# Fitting a minibinder to a hydrophobic face of a SleB domain

An exposed hydrophobic surface poses an awkward chemical problem. Burying it is favorable, but nonpolar contacts have little directionality, so a binder has to settle into one orientation while accommodating the polar groups nearby. Our target, a cell wall hydrolase SleB domain-containing protein from Rhodospirillales, presents such a site: mostly helical, rich in leucine and interspersed with polar side chains. The binder is a 63-residue minibinder.

Target sequence: MHDHPLSEQIDYLARTIYGEARGETDLGKQAVGWVVKNRANRGGWWGDDIVCVCVKPWQFSCWNENDPNRDKLLQVTLDDEVFAKCYSAALLVILDHCPDASVGSTHYHTRSVSPDWAKNKTPVGQIGSHLFYNDIQ

Starting binder sequence: NKILDYIKNKPWTPDDPDDIEEALKILKKLSLEEVKKGKGGGKRFIEIAMIYVALYDILQEIQ

The predicted pose of the binder on its target:
């Protein structure tokens, strides 16, 4: 198995957290980061490492070529304080320096949507604007 | 910190896997110490962790 370099996994994870959770608390950022890592650890159709999970079509819209925030996503650096917090969350998750606030989740959604896959499921937790689920097949 | 200075001041990539592994162990410990001090979002934590990541990738390439 050929995982991407750790430097790429952290960079992609940080940018995914930036696209999905840059307005969330540190704990919310960590939880989204853990969802990505949990998906990578399970592998299969999710992807075999964090880079694969992040860029898989239809996983995270911030990576779509037609997303209006894509240029900002690709250009942001550690000079941006919001991105620096996302990068720190990515490092904490990858280095196992924070507990899995998502409690093993592979799915989350914002409170404002009602996905079909969440029907009749109880989220394992809510952090900020996100509901997390660790029992979705 | 002496370990960060040593690593930053090396002119080239370390070529001994055992030395790299020892540096990784120290760097991971130092990064965790920053987290325990409540500085897991700080610039020092990021610097230590990024050096760890760079050396980790170097180790994978030379093995």
């Amino acid at each position: 198995m050929h995982d991407h370099p750790l430097s790429e996994q952290i960079d992609y994870l940080a940018r995914t957290i930036y696209g999905e959770a840059r307005g969330e608390t540190d704990l919310g950022k960590q939880a989204v980061g853990w969802v990505v890592k949990n998906r990578a650890n399970r592998g299969g159709w999710w992807g075999d490492d964090i880079v694969c999970v992040c860029v898989k079509p239809w996983q995270f819209s911030c990576w779509n070529e037609n997303d209006p925030n894509r240029d900002k996503l690709l250009q942001v650096t550690l000079d941006d304080e919001v991105f620096a917090k996302c990068y720190s969350a990515a490092l904490l998750v990858i280095l196992d320096h924070c507990p899995d606030a998502s409690v093993g989740s592979t799915h989350y959604h914002t409170r404002s949507v009602s996905p079909d896959w969440a029907k009749n499921k109880t989220p394992v937790g809510q952090i900020g604007s996100h509901l997390f689920y660790n029992d979705i097949q | 910190n002496k370990i960060l200075d040593y690593i930053k001041n090396k002119p080239w990539t370390p070529d001994d896997p055992d030395d790299i592994e020892e540096a990784l162990k120290i760097l991971k410990k130092l990064s965790l110490e920053e987290v325990k001090k409540g500085k897991g979002g700080g610039k020092r934590f990021i610097e230590i962790a990024m050096i760890y990541v760079a050396l980790y990738d170097i180790l994978q390439e030379i093995q």

All the structures and outcomes here are computational predictions, and none has been tested at the bench.

In the starting model, binder helix 3 lies across the site from F45 to D57, while helix 2 gathers around target H97. Each trial makes replacements in the reference, meaning the best design so far, and is judged against it.

## 1. Positions 45 and 50

Changing F to W at position 45 and M to E at position 50 is predicted to hurt binding severely. Both sit on binder helix 3, where F45 rests against target L91, L92 and H97, and M50 against target L78 and Y87. The variant has no reliable placement, so there are no new contacts to inspect. A bulkier ring may fit poorly, and a carboxylate is costly to bury against nonpolar groups, but this trial cannot separate those effects. The starting design remains the reference.

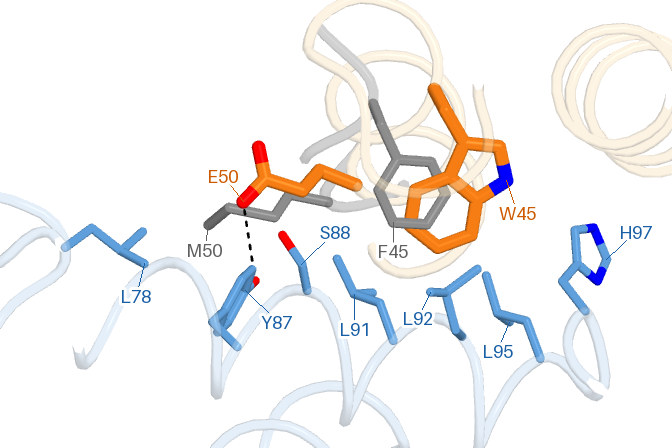
F to W at position 45 and M to E at position 50, with old side chains in gray, new ones in orange, and target residues including L78, Y87, L91 and H97 in blue. In every panel, a dashed line is a polar contact in that particular model; a bond that most other predictions lack is treated as absent in the text.

## 2. Positions 28 and 57

Replacing K with L at position 28 and D with H at position 57 seems, in the prediction, to hurt a great deal. Binder K28, on helix 2, leans on target H97. Binder D57, on helix 3, touches target P5 and L6 and hydrogen bonds to the backbone of L6 and S7 and to the S7 side chain. The variant cannot be positioned with confidence and is dropped. Histidine plausibly fails to reproduce the carboxylate's bonding, although the leucine may contribute.

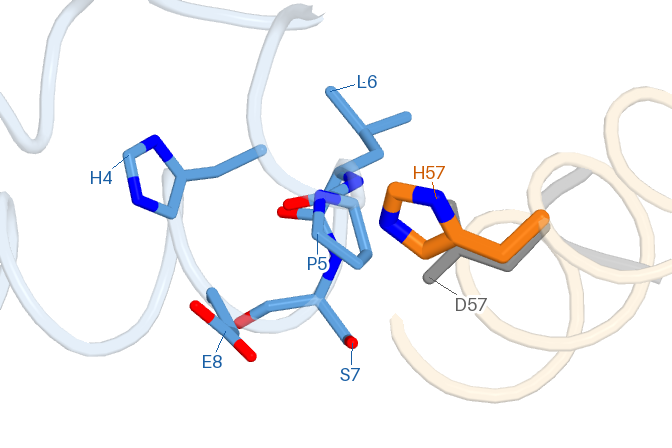
D to H at position 57, with the variant laid onto the reference pose near target P5, L6 and S7.

## 3. Positions 32 and 35

Binding is modelled for L to I at position 32 with V to L at position 35, and the pair hurts it. These helix 2 positions keep their partners, target H97 for the first and target L92 and H97 for the second, and binder I46 even gains contact with target S88. The contacts do not explain the decline, and the reference stands.

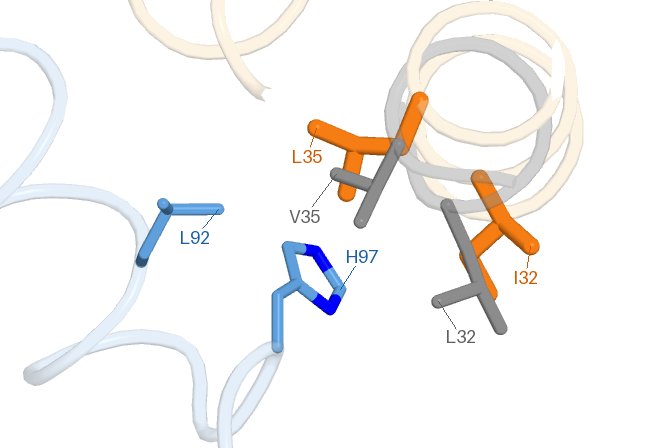
L to I at position 32 and V to L at position 35, beside target L92 and H97.

## 4. Position 57

The replacement of D with E at position 57 greatly compromises predicted affinity. Glutamate still hydrogen bonds to the target's L6 and S7 backbone and the S7 side chain, but its packing moves from P5 and L6 to S7. With charge and bonding partners unchanged, the likely difficulty is reach: the extra methylene may make the same bonds possible only in a less comfortable geometry. Aspartate stays.

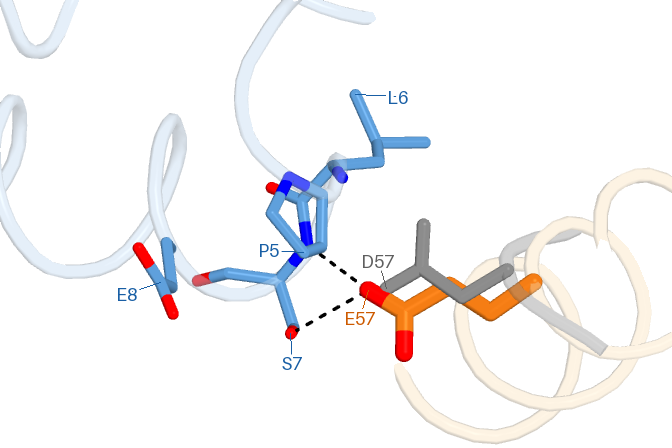
D to E at position 57, with target P5, L6, S7 and E8.

## 5. Positions 40 and 45

Changing G to N at position 40 and F to W at position 45 is expected to hurt binding. In the binder loop before helix 3, G40 only grazes target S88 and L92, whereas asparagine settles against L92. The tryptophan keeps target L91 and L92 but exchanges H97 for S88. Losing the histidine contact could matter, as could losing glycine's backbone freedom. Neither replacement is kept.

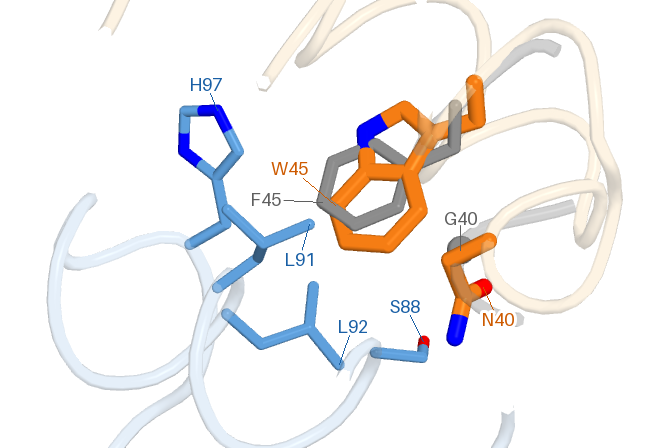
G to N at position 40 and F to W at position 45, among target S88, L91, L92 and H97.

## 6. Positions 28, 46 and 56

Together, K to N at position 28, I to Y at position 46 and Y to W at position 56 seem to hurt predicted binding badly. Binder N28 scarcely reaches target H97. On helix 3, Y46 retains the isoleucine's contact with target L91, adds S88 and hydrogen bonds to the A84 backbone, while W56 stays on target L6. Meanwhile binder F45 loses target H97, and binder M50 loses target L78. The larger rings may disturb their neighbors' seating, though no single replacement can be blamed. The reference is unchanged.

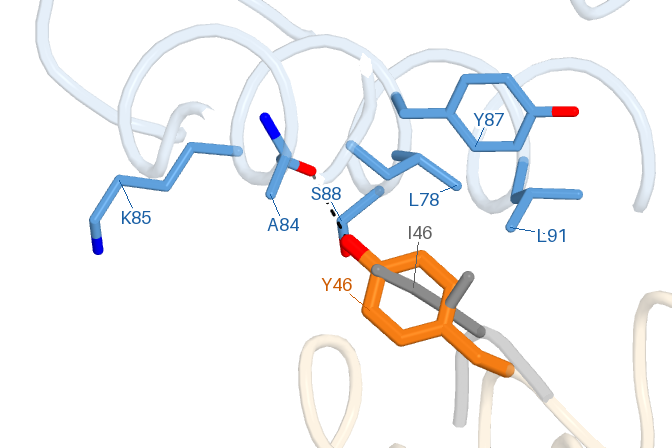
I to Y at position 46, with target residues including A84, S88 and L91.

## 7. Positions 28 and 43

Binding is computed for K to R at position 28 with K to E at position 43, and the pair neither helps nor hurts. Arginine preserves the contact with target H97 and adds a hydrogen bond to the target's L95 backbone. Position 43, on helix 3, has no lasting target contact in either form. The new bond may simply repay the cost of displacing water. Neither replacement is carried forward.

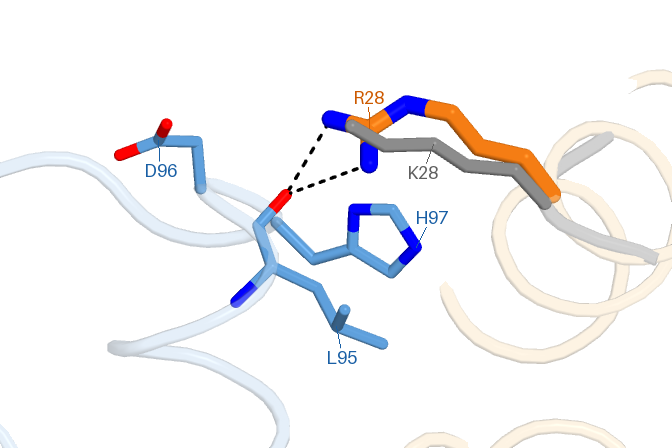
K to R at position 28, near target L95, D96 and H97.

## 8. Position 45

The replacement of F with S at position 45 sharply compromises predicted affinity. Without the ring that covers target L91, L92 and H97, the binder finds no convincing orientation. Because this replacement comes alone, it is good evidence that the position needs substantial nonpolar surface, which serine cannot supply. The reference keeps phenylalanine.

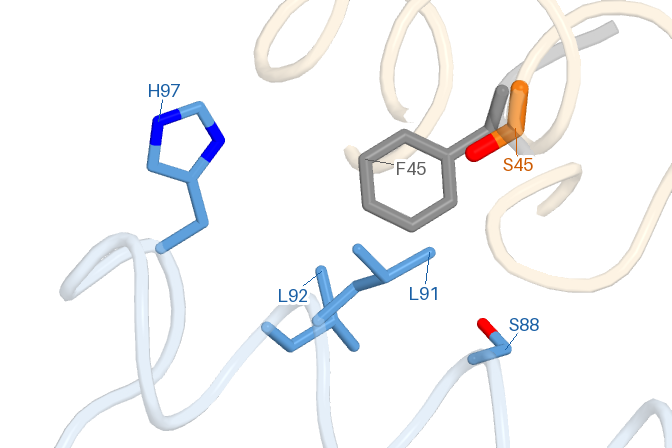
F to S at position 45, facing target S88, L91, L92 and H97.

## 9. Positions 28 and 45

Changing K to E at position 28 and F to Y at position 45 is predicted to help binding. Tyrosine still covers target L91 and L92, and now hydrogen bonds to H97. Binder E28 largely withdraws from that histidine, and binder S31 loses its hydrogen bond to it. Binder V35 also leaves target L92, while I46 picks up target S88. My reading is that tyrosine adds a directional bond while preserving the ring's fit, but the glutamate could share the credit. Both replacements enter the new reference.

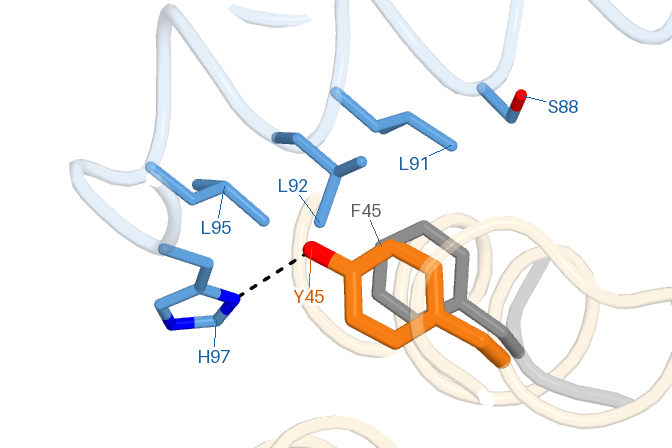
F to Y at position 45, with target residues including L91, L92 and H97.

## 10. Positions 45 and 53

The combination of Y to I at position 45 and V to E at position 53 seems to do serious harm in the model, leaving no dependable bound arrangement. Isoleucine cannot make the tyrosine's hydrogen bond to target H97. Binder V53, on helix 3, normally nestles against target L6, S7 and I10, a largely nonpolar spot where a charge would probably be poorly solvated. Either replacement could be responsible, and both are discarded.

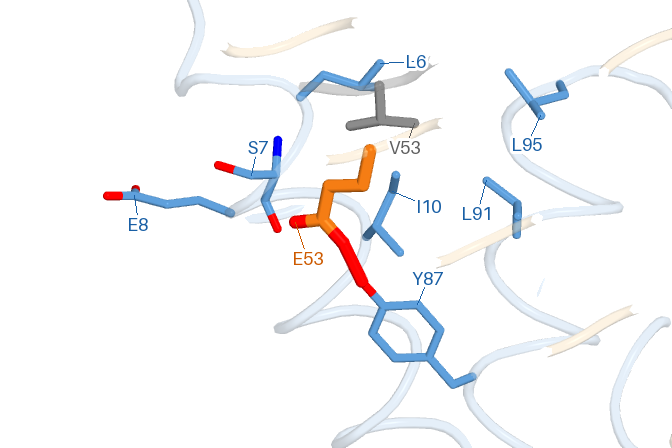
V to E at position 53, with target residues including L6, S7 and I10.

## 11. Positions 49 and 50

Binding is modelled for A to G at position 49 with M to D at position 50, and it suffers heavily. In the reference, binder A49 meets target L91, and M50 meets target L78 and Y87. The variant's placement is too uncertain to read contacts from. Glycine removes a methyl group and tends to loosen helices, while aspartate puts a short, charged group where a long, nonpolar one lies. Both are plausible causes, and the reference holds.

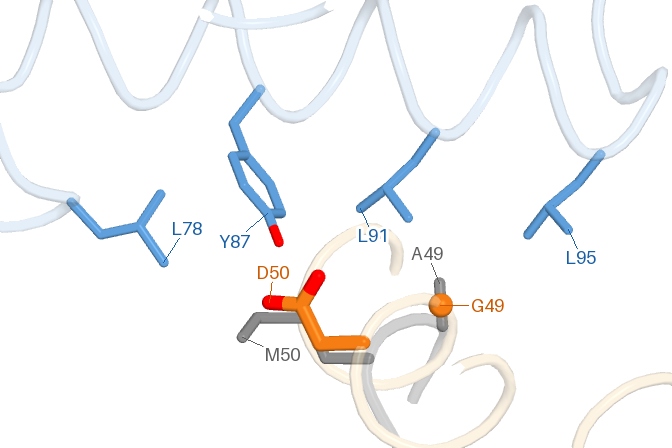
A to G at position 49 and M to D at position 50, with the variant superimposed on the reference pose by target L78, Y87, L91 and L95.

## 12. Position 53

The replacement of V with M at position 53 strongly compromises computed affinity. Methionine keeps target L6 and I10, gives up S7 and extends to L91. Elsewhere, the binder's G41 backbone gains a hydrogen bond to target S88, and binder I46 moves from target S88 to Y87. Hydrophobicity alone appears insufficient here, and compact valine probably lets the helix seat better. Valine stays.

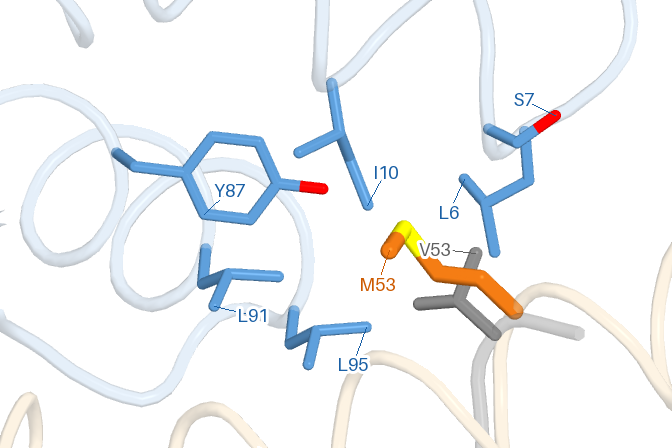
V to M at position 53, with target residues including L6, S7, I10 and L91.

## 13. Position 57

Changing D to A at position 57 is predicted to hurt binding greatly. Alanine makes no persistent target contact, so the hydrogen bonds to target L6 and S7 disappear, and a new bond from the binder's G41 backbone to target S88 does not compensate. L6 and S7 begin a target helix, where backbone amides typically lack partners, so aspartate probably serves as a cap. It remains in the reference.

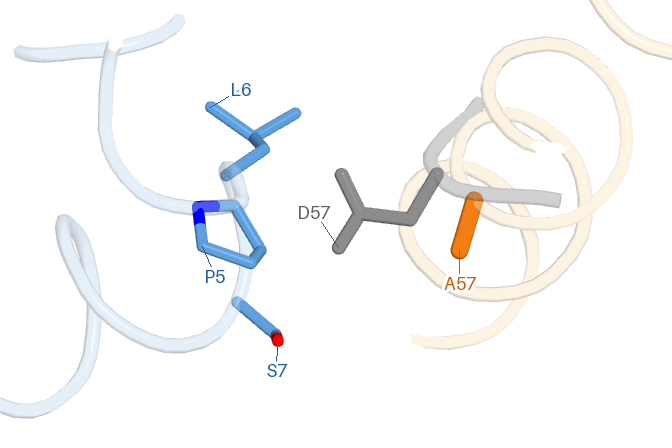
D to A at position 57, beside target P5, L6 and S7.

## 14. Position 41

The change of G to Y at position 41 seems to help predicted binding. This loop glycine only brushes target S88 and L92. Tyrosine lies against target D26, K85, S88, A89 and L92, and hydrogen bonds to Q30 and the D26 backbone. The gain probably comes from a ring covering unused surface while its hydroxyl finds polar partners. This variant becomes the reference.

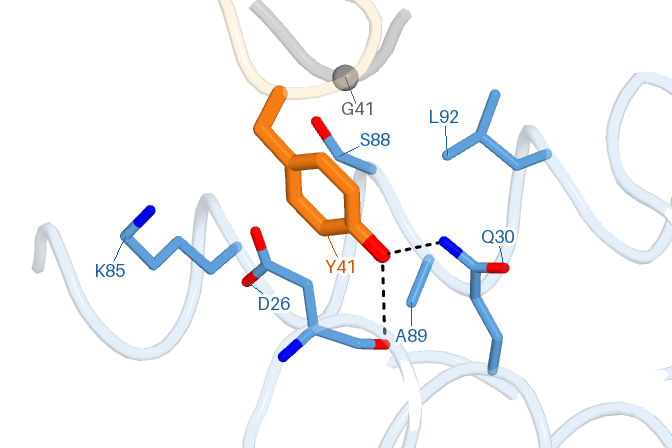
G to Y at position 41, among target D26, Q30, K85, S88, A89 and L92.

## 15. Positions 41, 53 and 56

Binding is computed for Y to H at position 41, V to Q at position 53 and Y to N at position 56, and together they hurt it severely. Histidine retains only a contact with target D26, without the tyrosine's hydrogen bonds. Glutamine keeps the valine's partners and adds a hydrogen bond to target Y87, and asparagine still touches target L6. However, the binder shifts: its G40 backbone loses a hydrogen bond to target S88, and its I46 leaves target A84 and L91. A weaker loop anchor and a more polar helix face may both contribute. None of these replacements is kept.

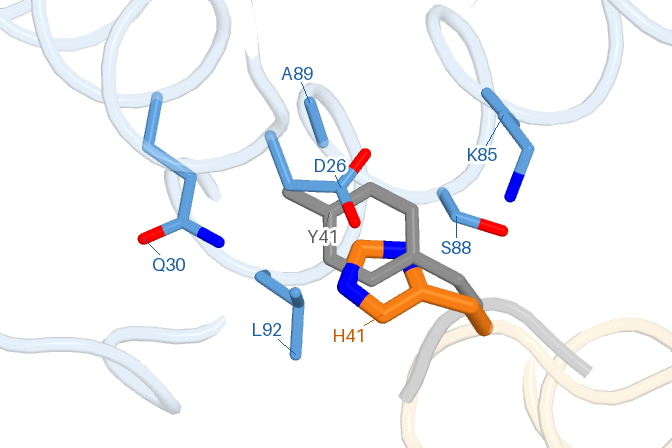
Y to H at position 41, with target residues including D26, Q30 and S88.

## 16. Positions 17, 21 and 50

The combination of P to A at position 17, E to K at position 21 and M to R at position 50 boosts predicted affinity. Arginine lies on target L78 and Y87 as methionine does, presumably using its aliphatic stem, and binder I46 gains contact with Y87. Positions 17 and 21, on helix 2, have no sustained target contact before or after, but could affect helix stability or overall charge. The contacts do not settle which replacement matters, and all are carried forward.

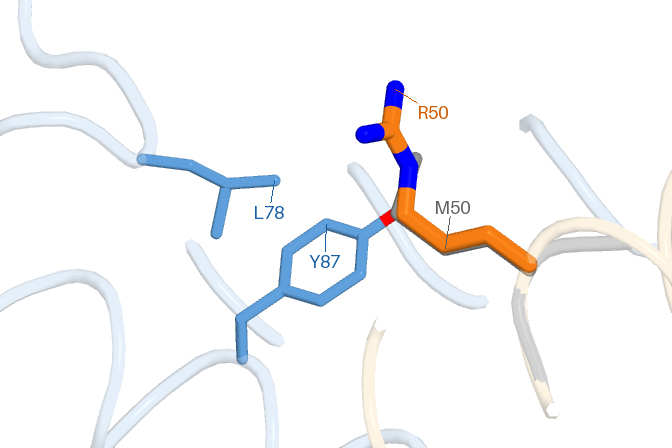
M to R at position 50, against target L78 and Y87.

## The resulting design

The best design is the one from trial 16, which is predicted to be far better than the start. It carries A17, K21, E28, Y41, Y45 and R50.

Final binder sequence: NKILDYIKNKPWTPDDADDIKEALKILEKLSLEEVKKGKGYGKRYIEIARIYVALYDILQEIQ

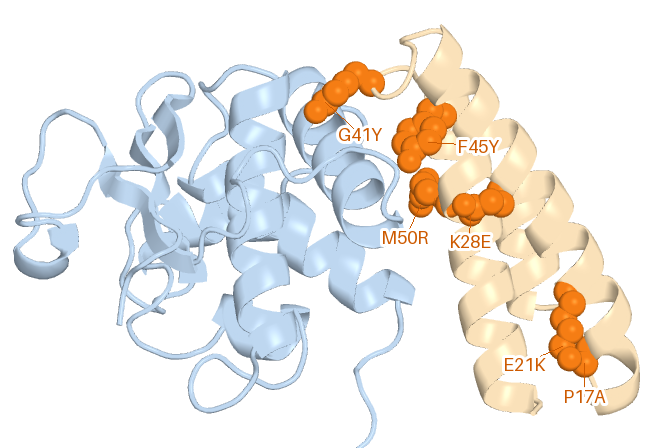
The whole final complex, with the target in pale blue, the binder in pale orange and side chains that differ from the start as orange spheres.

## What this target wants from a binder

The predictions favor a closely fitted helix with hydrogen bonds at both ends of its footprint. At one end, binder position 57 calls for aspartate against target L6 and S7, since both glutamate and alanine fare far worse. At the other, tyrosine at loop position 41 reaches target D26 and Q30, and is the only improvement traced to a single replacement. Position 45 favors a six-membered aromatic ring over target L91 and L92, with tyrosine also bonding to H97. Serine there is strongly disfavored, and tryptophan and isoleucine appear only in combinations that lose ground.

Between these anchors, binder I46 and A49 cover target L91, Y52 covers L95 and Y56 covers L6, while binder L32 adds a contact with target H97. Position 53 favors compact valine, even over nonpolar methionine. Position 50 accommodates a long side chain, methionine or arginine, across target L78 and Y87. Acidic residues at 50 or 53 look best avoided, although they are only tried alongside other replacements. Finally, the predictions do not reward extra contacts for their own sake: an added hydrogen bond appears to be worth little when the established fit is disturbed.